A nanobody against a DUF4224 domain-containing protein

The starting design is a nanobody that sets its three CDR loops against a mostly helical surface of a DUF4224 domain-containing protein from Thiomicrorhabdus sp. A prediction model supplies every structure and binding outcome here, and none is measured.

Target: MEGLISFALLKKWLGYENKAAVVRWLNDKGISYEIGRNGEPITTKEAINKRLLGEQADEQEFEFEM

Starting design: QVQLVESGGALVQPGGSLRLSCAASGFTLNNYVVRWYRQAPGKEREWVAGMIMVLNMSSYEDSVKGRFTISRDDARNTVYLQMNSLKPEDTAVYYCNVDRRRDYWGQGTQVTVSS

The two are predicted to dock like this:
Amino acid sequence: MEGLISFALLKKWLGYENKAAVVRWLNDKGISYEIGRNGEPITTKEAINKRLLGEQADEQEFEFEM
Amino acid sequence: QVQLVESGGALVQPGGSLRLSCAASGFTLNNYVVRWYRQAPGKEREWVAGMIMVLNMSSYEDSVKGRFTISRDDARNTVYLQMNSLKPEDTAVYYCNVDRRRDYWGQGTQVTVSS
């Protein structure tokens, strides 16, 4: 699959200990992901690149969150 | 303590080259996203280029593609921005930003491209 990024890699990279922390990080960064059959998040190199690199990487919109 | 220091900014003639450095201490860059930004006088800070170190993936803003290249030296805990074919429009303070769980900024280095 085109550049899948596993929960195990995300955990090792980010230094988090559990799924909830990794998912929160993905949400905070706005990175798209799927939840696999085992409840583990999976994403792609493309999804990560789109949010962490690019002209919109630091673009801010002022929003109220509930 | 975490520290992030840019260097290499200078005055150069159009068409010249410079290499900027972003050196880190207190943490290892190879687990970070490293970004270069620049801010010209009277303008908003803009993204220039970046590298997701753990994935070895780089991207560039359109106006610098083919002229600027990010590289890394993990032994020196440093990321570089090689800037070739410099134009007066590249004049700005260049900032290094690093990110993983939270981000950090350097103080910037001045690049001036002028005859």

Numbering runs sequentially along each chain, without an antibody scheme. CDR1 meets target Trp13 and Leu52. CDR2 lies across target Trp13 and the helix bearing Lys45, Ile48, Asn49, Leu52 and Leu53, with the binder's framework Trp47 against Leu53 and just beyond. CDR3 reaches target Trp13, Leu14, Tyr16, Trp25 and Lys29. Each variant mutates the reference, the best binder so far, and the residues that a mutated position touches belong to the target.

1. Q: In CDR2, Val54 rests on target Trp13, and Met57 on Lys45 and Asn49. Is V54T+M57Q positive, negative or null for predicted affinity?

A: Strongly negative, most likely. The model finds no reliable pose, so no contacts explain the loss. Both side chains become more polar, but their effects cannot be separated.

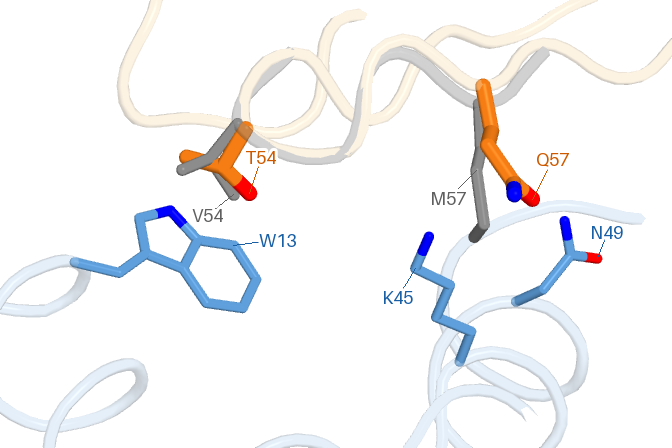
V54T+M57Q laid onto the reference pose near target Trp13, Lys45 and Asn49, with old side chains gray, new ones orange and target residues blue. These views use one predicted model apiece and draw its polar contacts as dashes; some don't hold up in repeat predictions, and the text doesn't count them.

2. Q: Ser59 in CDR2 hydrogen-bonds to target Asn49 and touches Leu53, while Asp99 in CDR3 forms a salt bridge with Lys29. Is S59L+D99S predicted to bind less well than the reference?

A: Yes, far less well, with no dependable placement. Leucine cannot keep the side-chain hydrogen bond, nor serine the salt bridge, and either loss could matter.

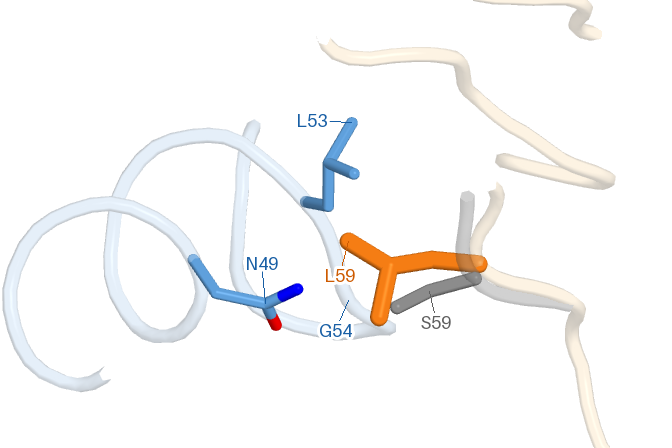
S59L laid onto the reference pose beside target Asn49, Leu53 and Gly54.

3. Q: Leu55 in CDR2 touches target Ile48, and Ser59 meets Asn49 and Leu53. Arg100 in CDR3 lies against Leu14 and hydrogen-bonds to the Trp13 and Leu14 backbones and, through its own backbone, to Trp25. Is L55W+S59G+R100L likely to hurt the interaction?

A: No, it is predicted to help, and becomes the reference. The pose shifts. Trp55 spreads over target Ile5, Trp13, Lys45 and Ile48 and hydrogen-bonds to Asn49, while Gly59 only grazes Leu53. Leu100 nestles against Trp13 and Leu14, keeping the Trp25 bond. Binder Ile52 gains Asn49, and Met57 trades Lys45 for Leu53. Broader hydrophobic burial plausibly drives the gain, though no mutation is isolated.

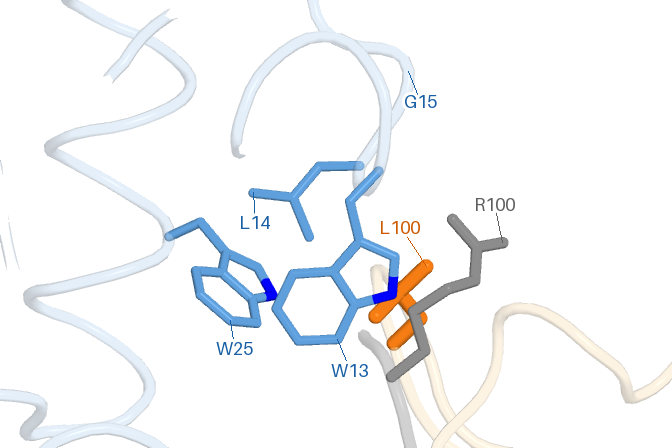
R100L among target Trp13, Leu14, Gly15 and Trp25.

4. Q: Consider N31R+V54T. Asn31 in CDR1 hydrogen-bonds through its backbone to target Trp13, which Val54 also touches. Does predicted binding rise, fall or hold?

A: It rises, and both mutations carry forward. Arg31 keeps that bond and adds one to the Trp13 backbone. Thr54, shaped like valine but bearing a hydroxyl, both touches and hydrogen-bonds to Trp13. Together they probably anchor this tryptophan better.

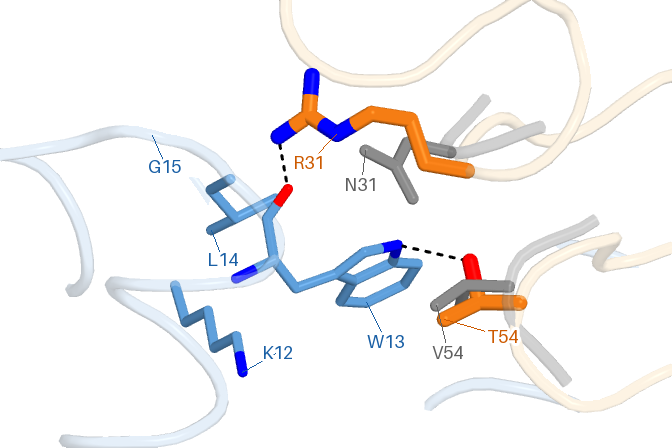
N31R+V54T beside target Lys12, Trp13, Leu14 and Gly15.

5. Q: Arg31 bonds to target Trp13, Gly50 in CDR2 grazes Leu53, and Arg101 in CDR3 lies on Tyr16. Is R31S+G50L+R101S a predicted improvement or regression?

A: A large regression, with no trustworthy pose. The serines may fall short of the arginines' partners, or leucine may crowd the space glycine leaves.

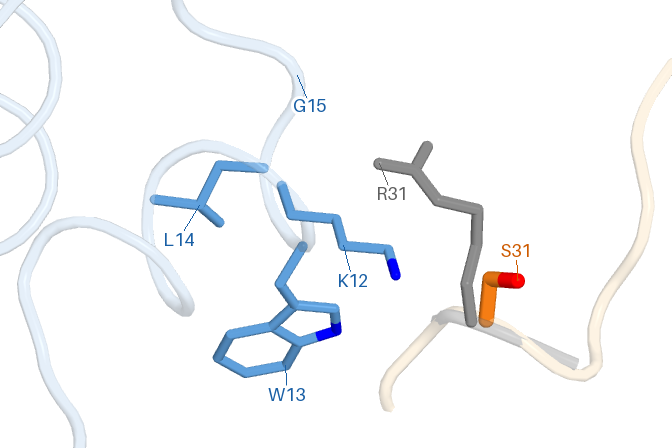
R31S laid onto the reference pose near target Lys12, Trp13, Leu14 and Gly15.

6. Q: Ile52 in CDR2 sits against target Ile48, Asn49, Leu52 and Leu53, and Thr54 bonds to Trp13. How does I52Y+T54P rate for predicted affinity?

A: Strongly negative, and the model cannot settle on a pose. Tyrosine may be too bulky against the helix, while proline removes the hydroxyl and constrains the loop.

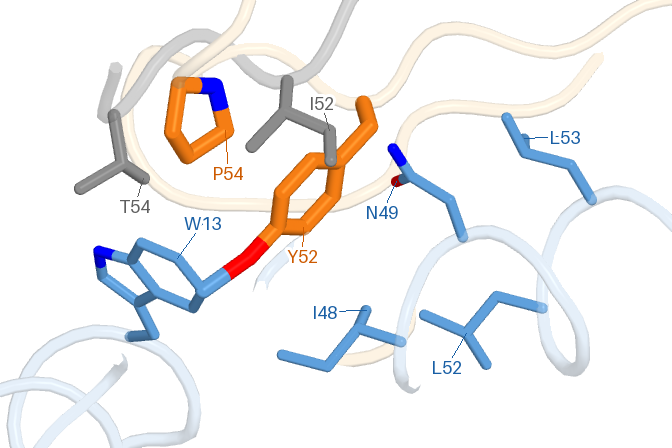
I52Y+T54P with target Trp13, Ile48, Asn49, Leu52 and Leu53.

7. Q: I52V trims one carbon from that same isoleucine on the target helix. Is the variant expected to bind less well?

A: Yes, far less well. Val52 retains only target Leu53, losing Ile48, Asn49 and Leu52. This lone mutation suggests that isoleucine's full reach is needed to fill the space.

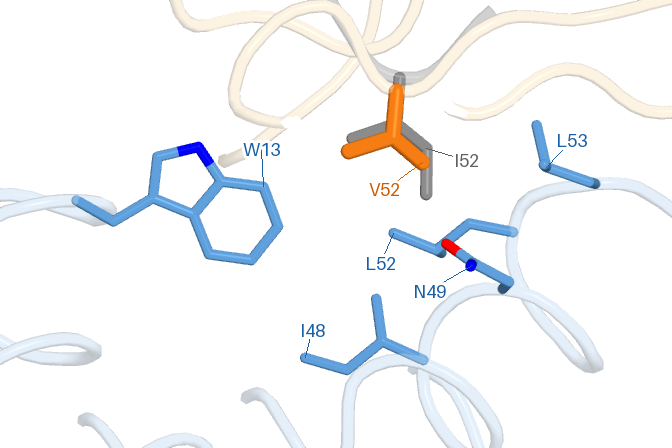
I52V facing target Trp13, Ile48, Asn49, Leu52 and Leu53.

8. Q: Val33 in CDR1 rests on target Leu52. Would V33Y be expected to hurt the interaction?

A: Yes, it likely hurts it badly. No convincing pose emerges, perhaps because an aromatic ring cannot fit where the compact valine sits.

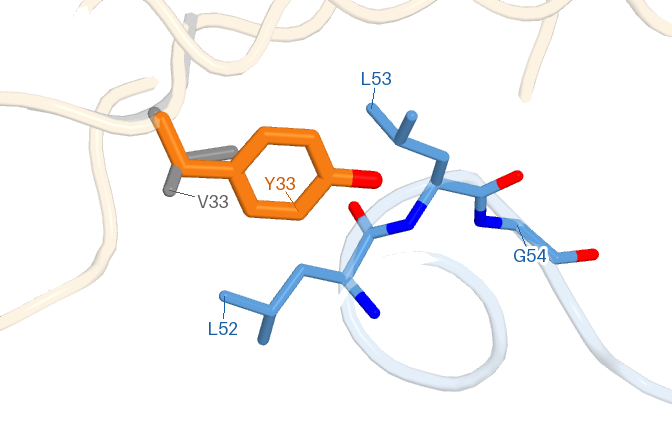
V33Y laid onto the reference pose by target Leu52, Leu53 and Gly54.

9. Q: Consider D99T+R101L, where Asp99 pairs with target Lys29 and Arg101 lies on Tyr16. Does it raise, lower or preserve predicted binding?

A: It lowers it. Thr99 hydrogen-bonds to Lys29 and Leu101 touches Leu14 and Tyr16, but binder Arg35 loses its hydrogen bond to the target Leu52 backbone. A neutral hydrogen bond may be a poor substitute for a charge pair.

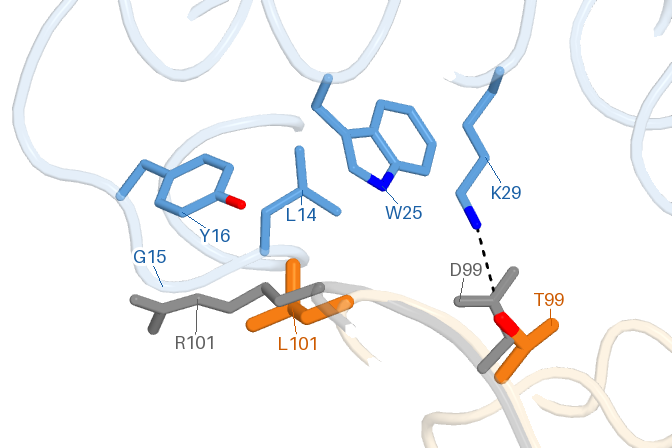
D99T+R101L with target Leu14, Gly15, Tyr16, Trp25 and Lys29.

10. Q: In CDR1, Arg31 bonds to target Trp13 and Arg35 to the Leu52 backbone. In modelled binding, is R31F+R35Y an improvement or a regression?

A: A large regression. Tyr35 keeps the bond and leans on Leu52, but Phe31 only brushes Trp13. The pose shifts, and despite new contacts elsewhere, binder Val33 leaves Leu52, Trp47 leaves Gly54, and Leu100 loses its Trp25 bond. The rings seem to unseat the binder.

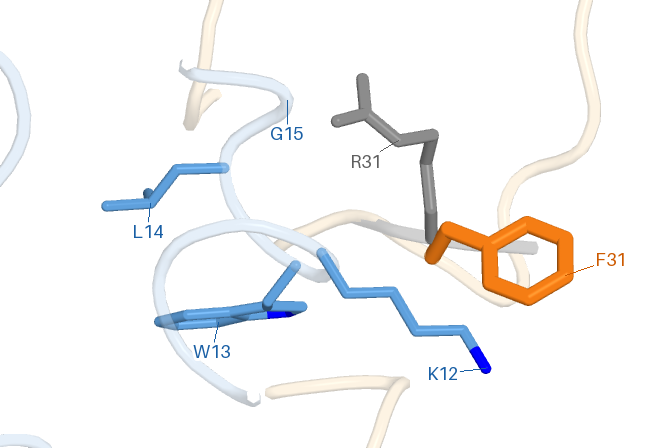
R31F near target Lys12, Trp13, Leu14 and Gly15.

11. Q: Met57 now lies against target Asn49 and Leu53. Is M57Q positive, negative or null for predicted affinity?

A: Positive, most likely, and it becomes the reference. Gln57 keeps both contacts and adds a hydrogen bond to Asn49, so an amide of similar length apparently suits this partly polar spot. V54T and M57Q fared poorly together in the starting design, yet both are now retained, suggesting that their value depends on the surrounding residues and pose.

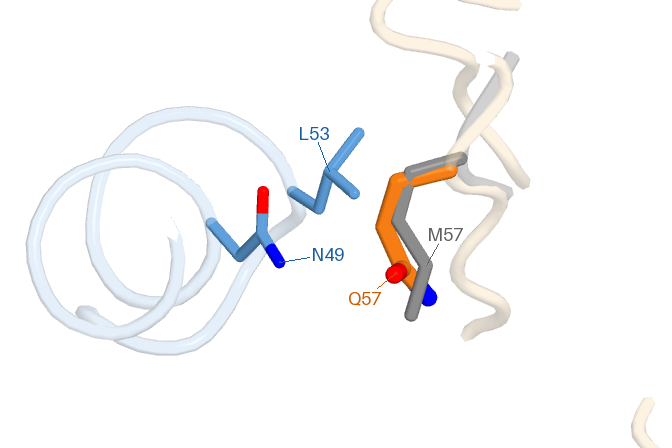
M57Q against target Asn49 and Leu53.

12. Q: Asp99 still pairs with target Lys29, and Arg101 touches Tyr16. Is D99Y+R101L predicted to bind less well than the reference?

A: Yes, far less well. Tyr99 hydrogen-bonds to Lys29 and Asp58 and touches Leu52, while Leu101 meets Leu14 and Tyr16. Again the salt bridge and binder Arg35's bond disappear, and the added contacts apparently cannot compensate. Since R101L accompanies both this change and D99T, the blame remains uncertain.

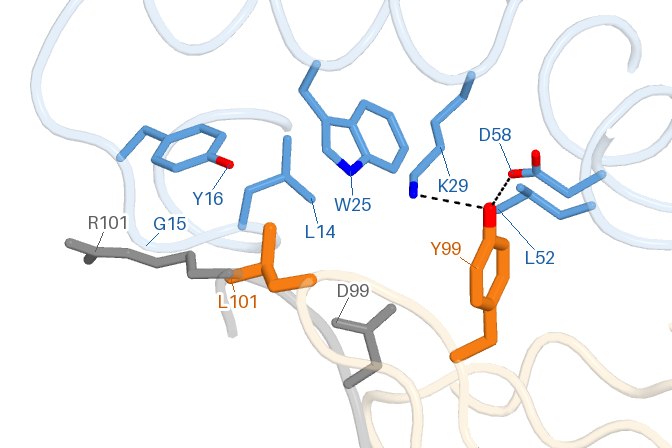
D99Y+R101L with target Leu14, Tyr16, Trp25, Lys29, Leu52 and Asp58.

13. Q: Met51 in CDR2 grazes target Leu53, Thr54 bonds to Trp13, and Arg101 rests on Tyr16. Is M51V+T54L+R101W likely to hurt the interaction?

A: Yes, the predicted harm is large. Val51 still just reaches Leu53, and Trp101 only skims Leu14, Tyr16 and Trp25. Leu54 touches Trp13, as Arg31 now does, but cannot replace threonine's hydrogen bond. That loss and the loosely seated Trp101 may both contribute.

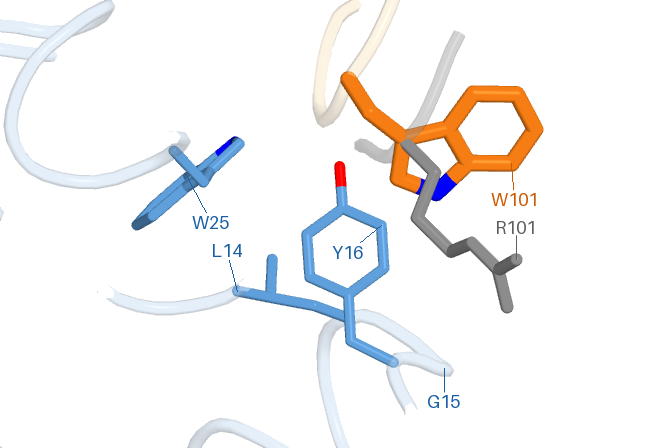
R101W near target Leu14, Gly15, Tyr16 and Trp25.

14. Q: Consider R31Y+V33I+G50A. Arg31 bonds to target Trp13, Val33 touches Leu52, and Gly50 grazes Leu53. What happens to predicted binding?

A: It drops sharply. Tyr31 keeps only its own backbone's bond to Trp13, Ile33 stays on Leu52, and Ala50 brushes Leu52 and Leu53. Binder Arg101 gains Trp13 and Leu14, but Ile52 loses target Ile48 and Leu52, and Leu100 its Trp25 bond. Added bulk may be prying the surfaces apart.

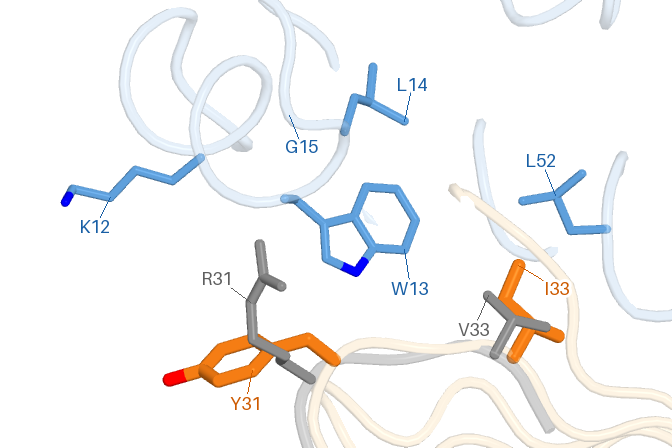
R31Y+V33I with target Lys12, Trp13, Leu14, Gly15 and Leu52.

15. Q: Ile52 sits on the target helix, Asp99 pairs with Lys29, and Leu100 meets Trp13, Leu14 and Trp25. Is I52T+D99K+L100I a predicted improvement or regression?

A: A large regression, without a credible pose. Threonine is shorter and more polar than isoleucine, lysine would face a like charge, and isoleucine branches nearer the backbone than leucine. Any of these could contribute.

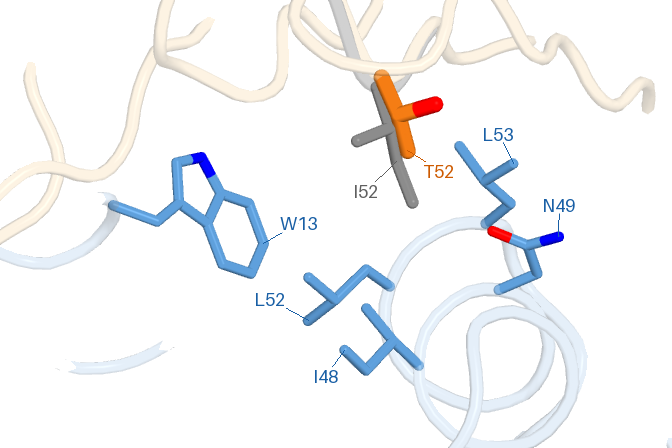
I52T laid onto the reference pose by target Trp13, Ile48, Asn49, Leu52 and Leu53.

16. Q: Leu100 lies against target Trp13 and Leu14, with its backbone bonded to Trp25. How does L100F rate for predicted affinity?

A: Strongly negative. Phe100 touches the same pair, and binder Ile52 picks up Trp13, but the Trp25 bond is gone. The ring probably displaces the backbone from its bonding position.

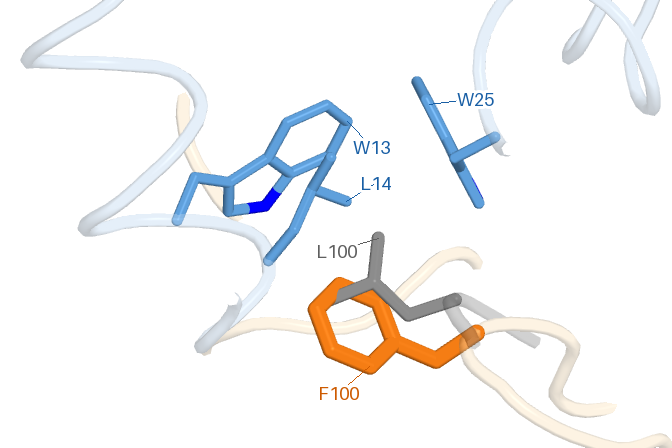
L100F among target Trp13, Leu14 and Trp25.

17. Q: Ile52 contacts target Ile48, Asn49, Leu52 and Leu53, and Arg101 contacts Tyr16. Is I52Y+R101P expected to bind less well?

A: Yes, far less well. As with the earlier Tyr52 variant, the placement is unreliable. Crowding is plausible, but each also introduces a proline, so tyrosine cannot be singled out.

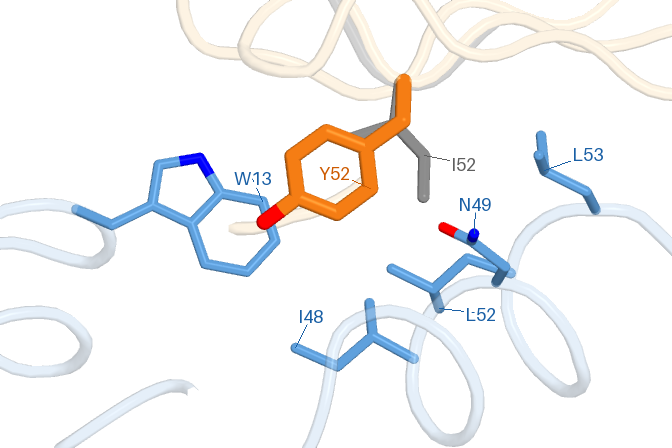
I52Y laid onto the reference pose by target Trp13, Ile48, Asn49, Leu52 and Leu53.

18. Q: Val33 rests on target Leu52. Is V33L likely to hurt the interaction?

A: Yes, severely, by prediction. Leu33 keeps that contact and binder Arg101 gains Leu14 and Gly15, but Arg31 loses its bond to the Trp13 backbone, Ile52 leaves Ile48, and Leu100 loses its Trp25 bond. One extra carbon seems enough to disturb all three loops.

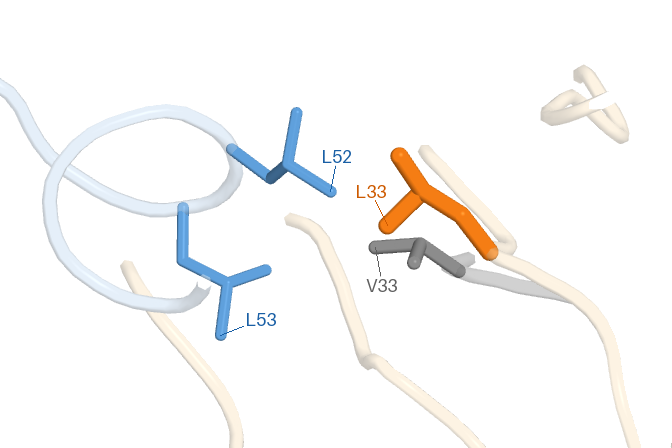
V33L beside target Leu52 and Leu53.

The best design overall is variant 11, carrying N31R+V54T+L55W+M57Q+S59G+R100L. Its predicted binding is far better than the starting design's, and its interface is modelled with confidence.

Final design: QVQLVESGGALVQPGGSLRLSCAASGFTLNRYVVRWYRQAPGKEREWVAGMIMTWNQSGYEDSVKGRFTISRDDARNTVYLQMNSLKPEDTAVYYCNVDLRRDYWGQGTQVTVSS

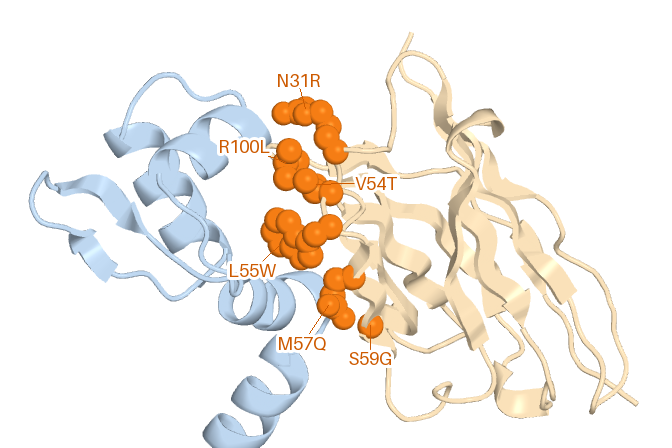
The final complex, with the target pale blue, the binder pale orange and side chains that differ from the start as orange spheres.

What does this target want from a binder? The predictions favor closely fitted hydrophobic side chains with hydrogen bonds around them. Along the target helix from Lys45 to Leu53, that means the binder's compact Val33, full-length Ile52, broad Trp55 and framework Trp47, with Gln57 and Trp55 bonding to Asn49 and Arg35 to the Leu52 backbone. Around target Trp13, they favor hydrogen bonds from Arg31 and Thr54, plus Leu100, which fits against Trp13 and Leu14 while its backbone reaches Trp25. Acidic Asp99 pairs with target Lys29, and Arg101 covers Tyr16.

The clearest things to avoid, each seen as a single mutation, are enlarging binder position 33, shortening 52 and putting phenylalanine at 100. With less certainty, since the mutations come in groups, the predictions also favor keeping Gly50 and the charge at 99, and avoiding aromatic rings at 31 and 52.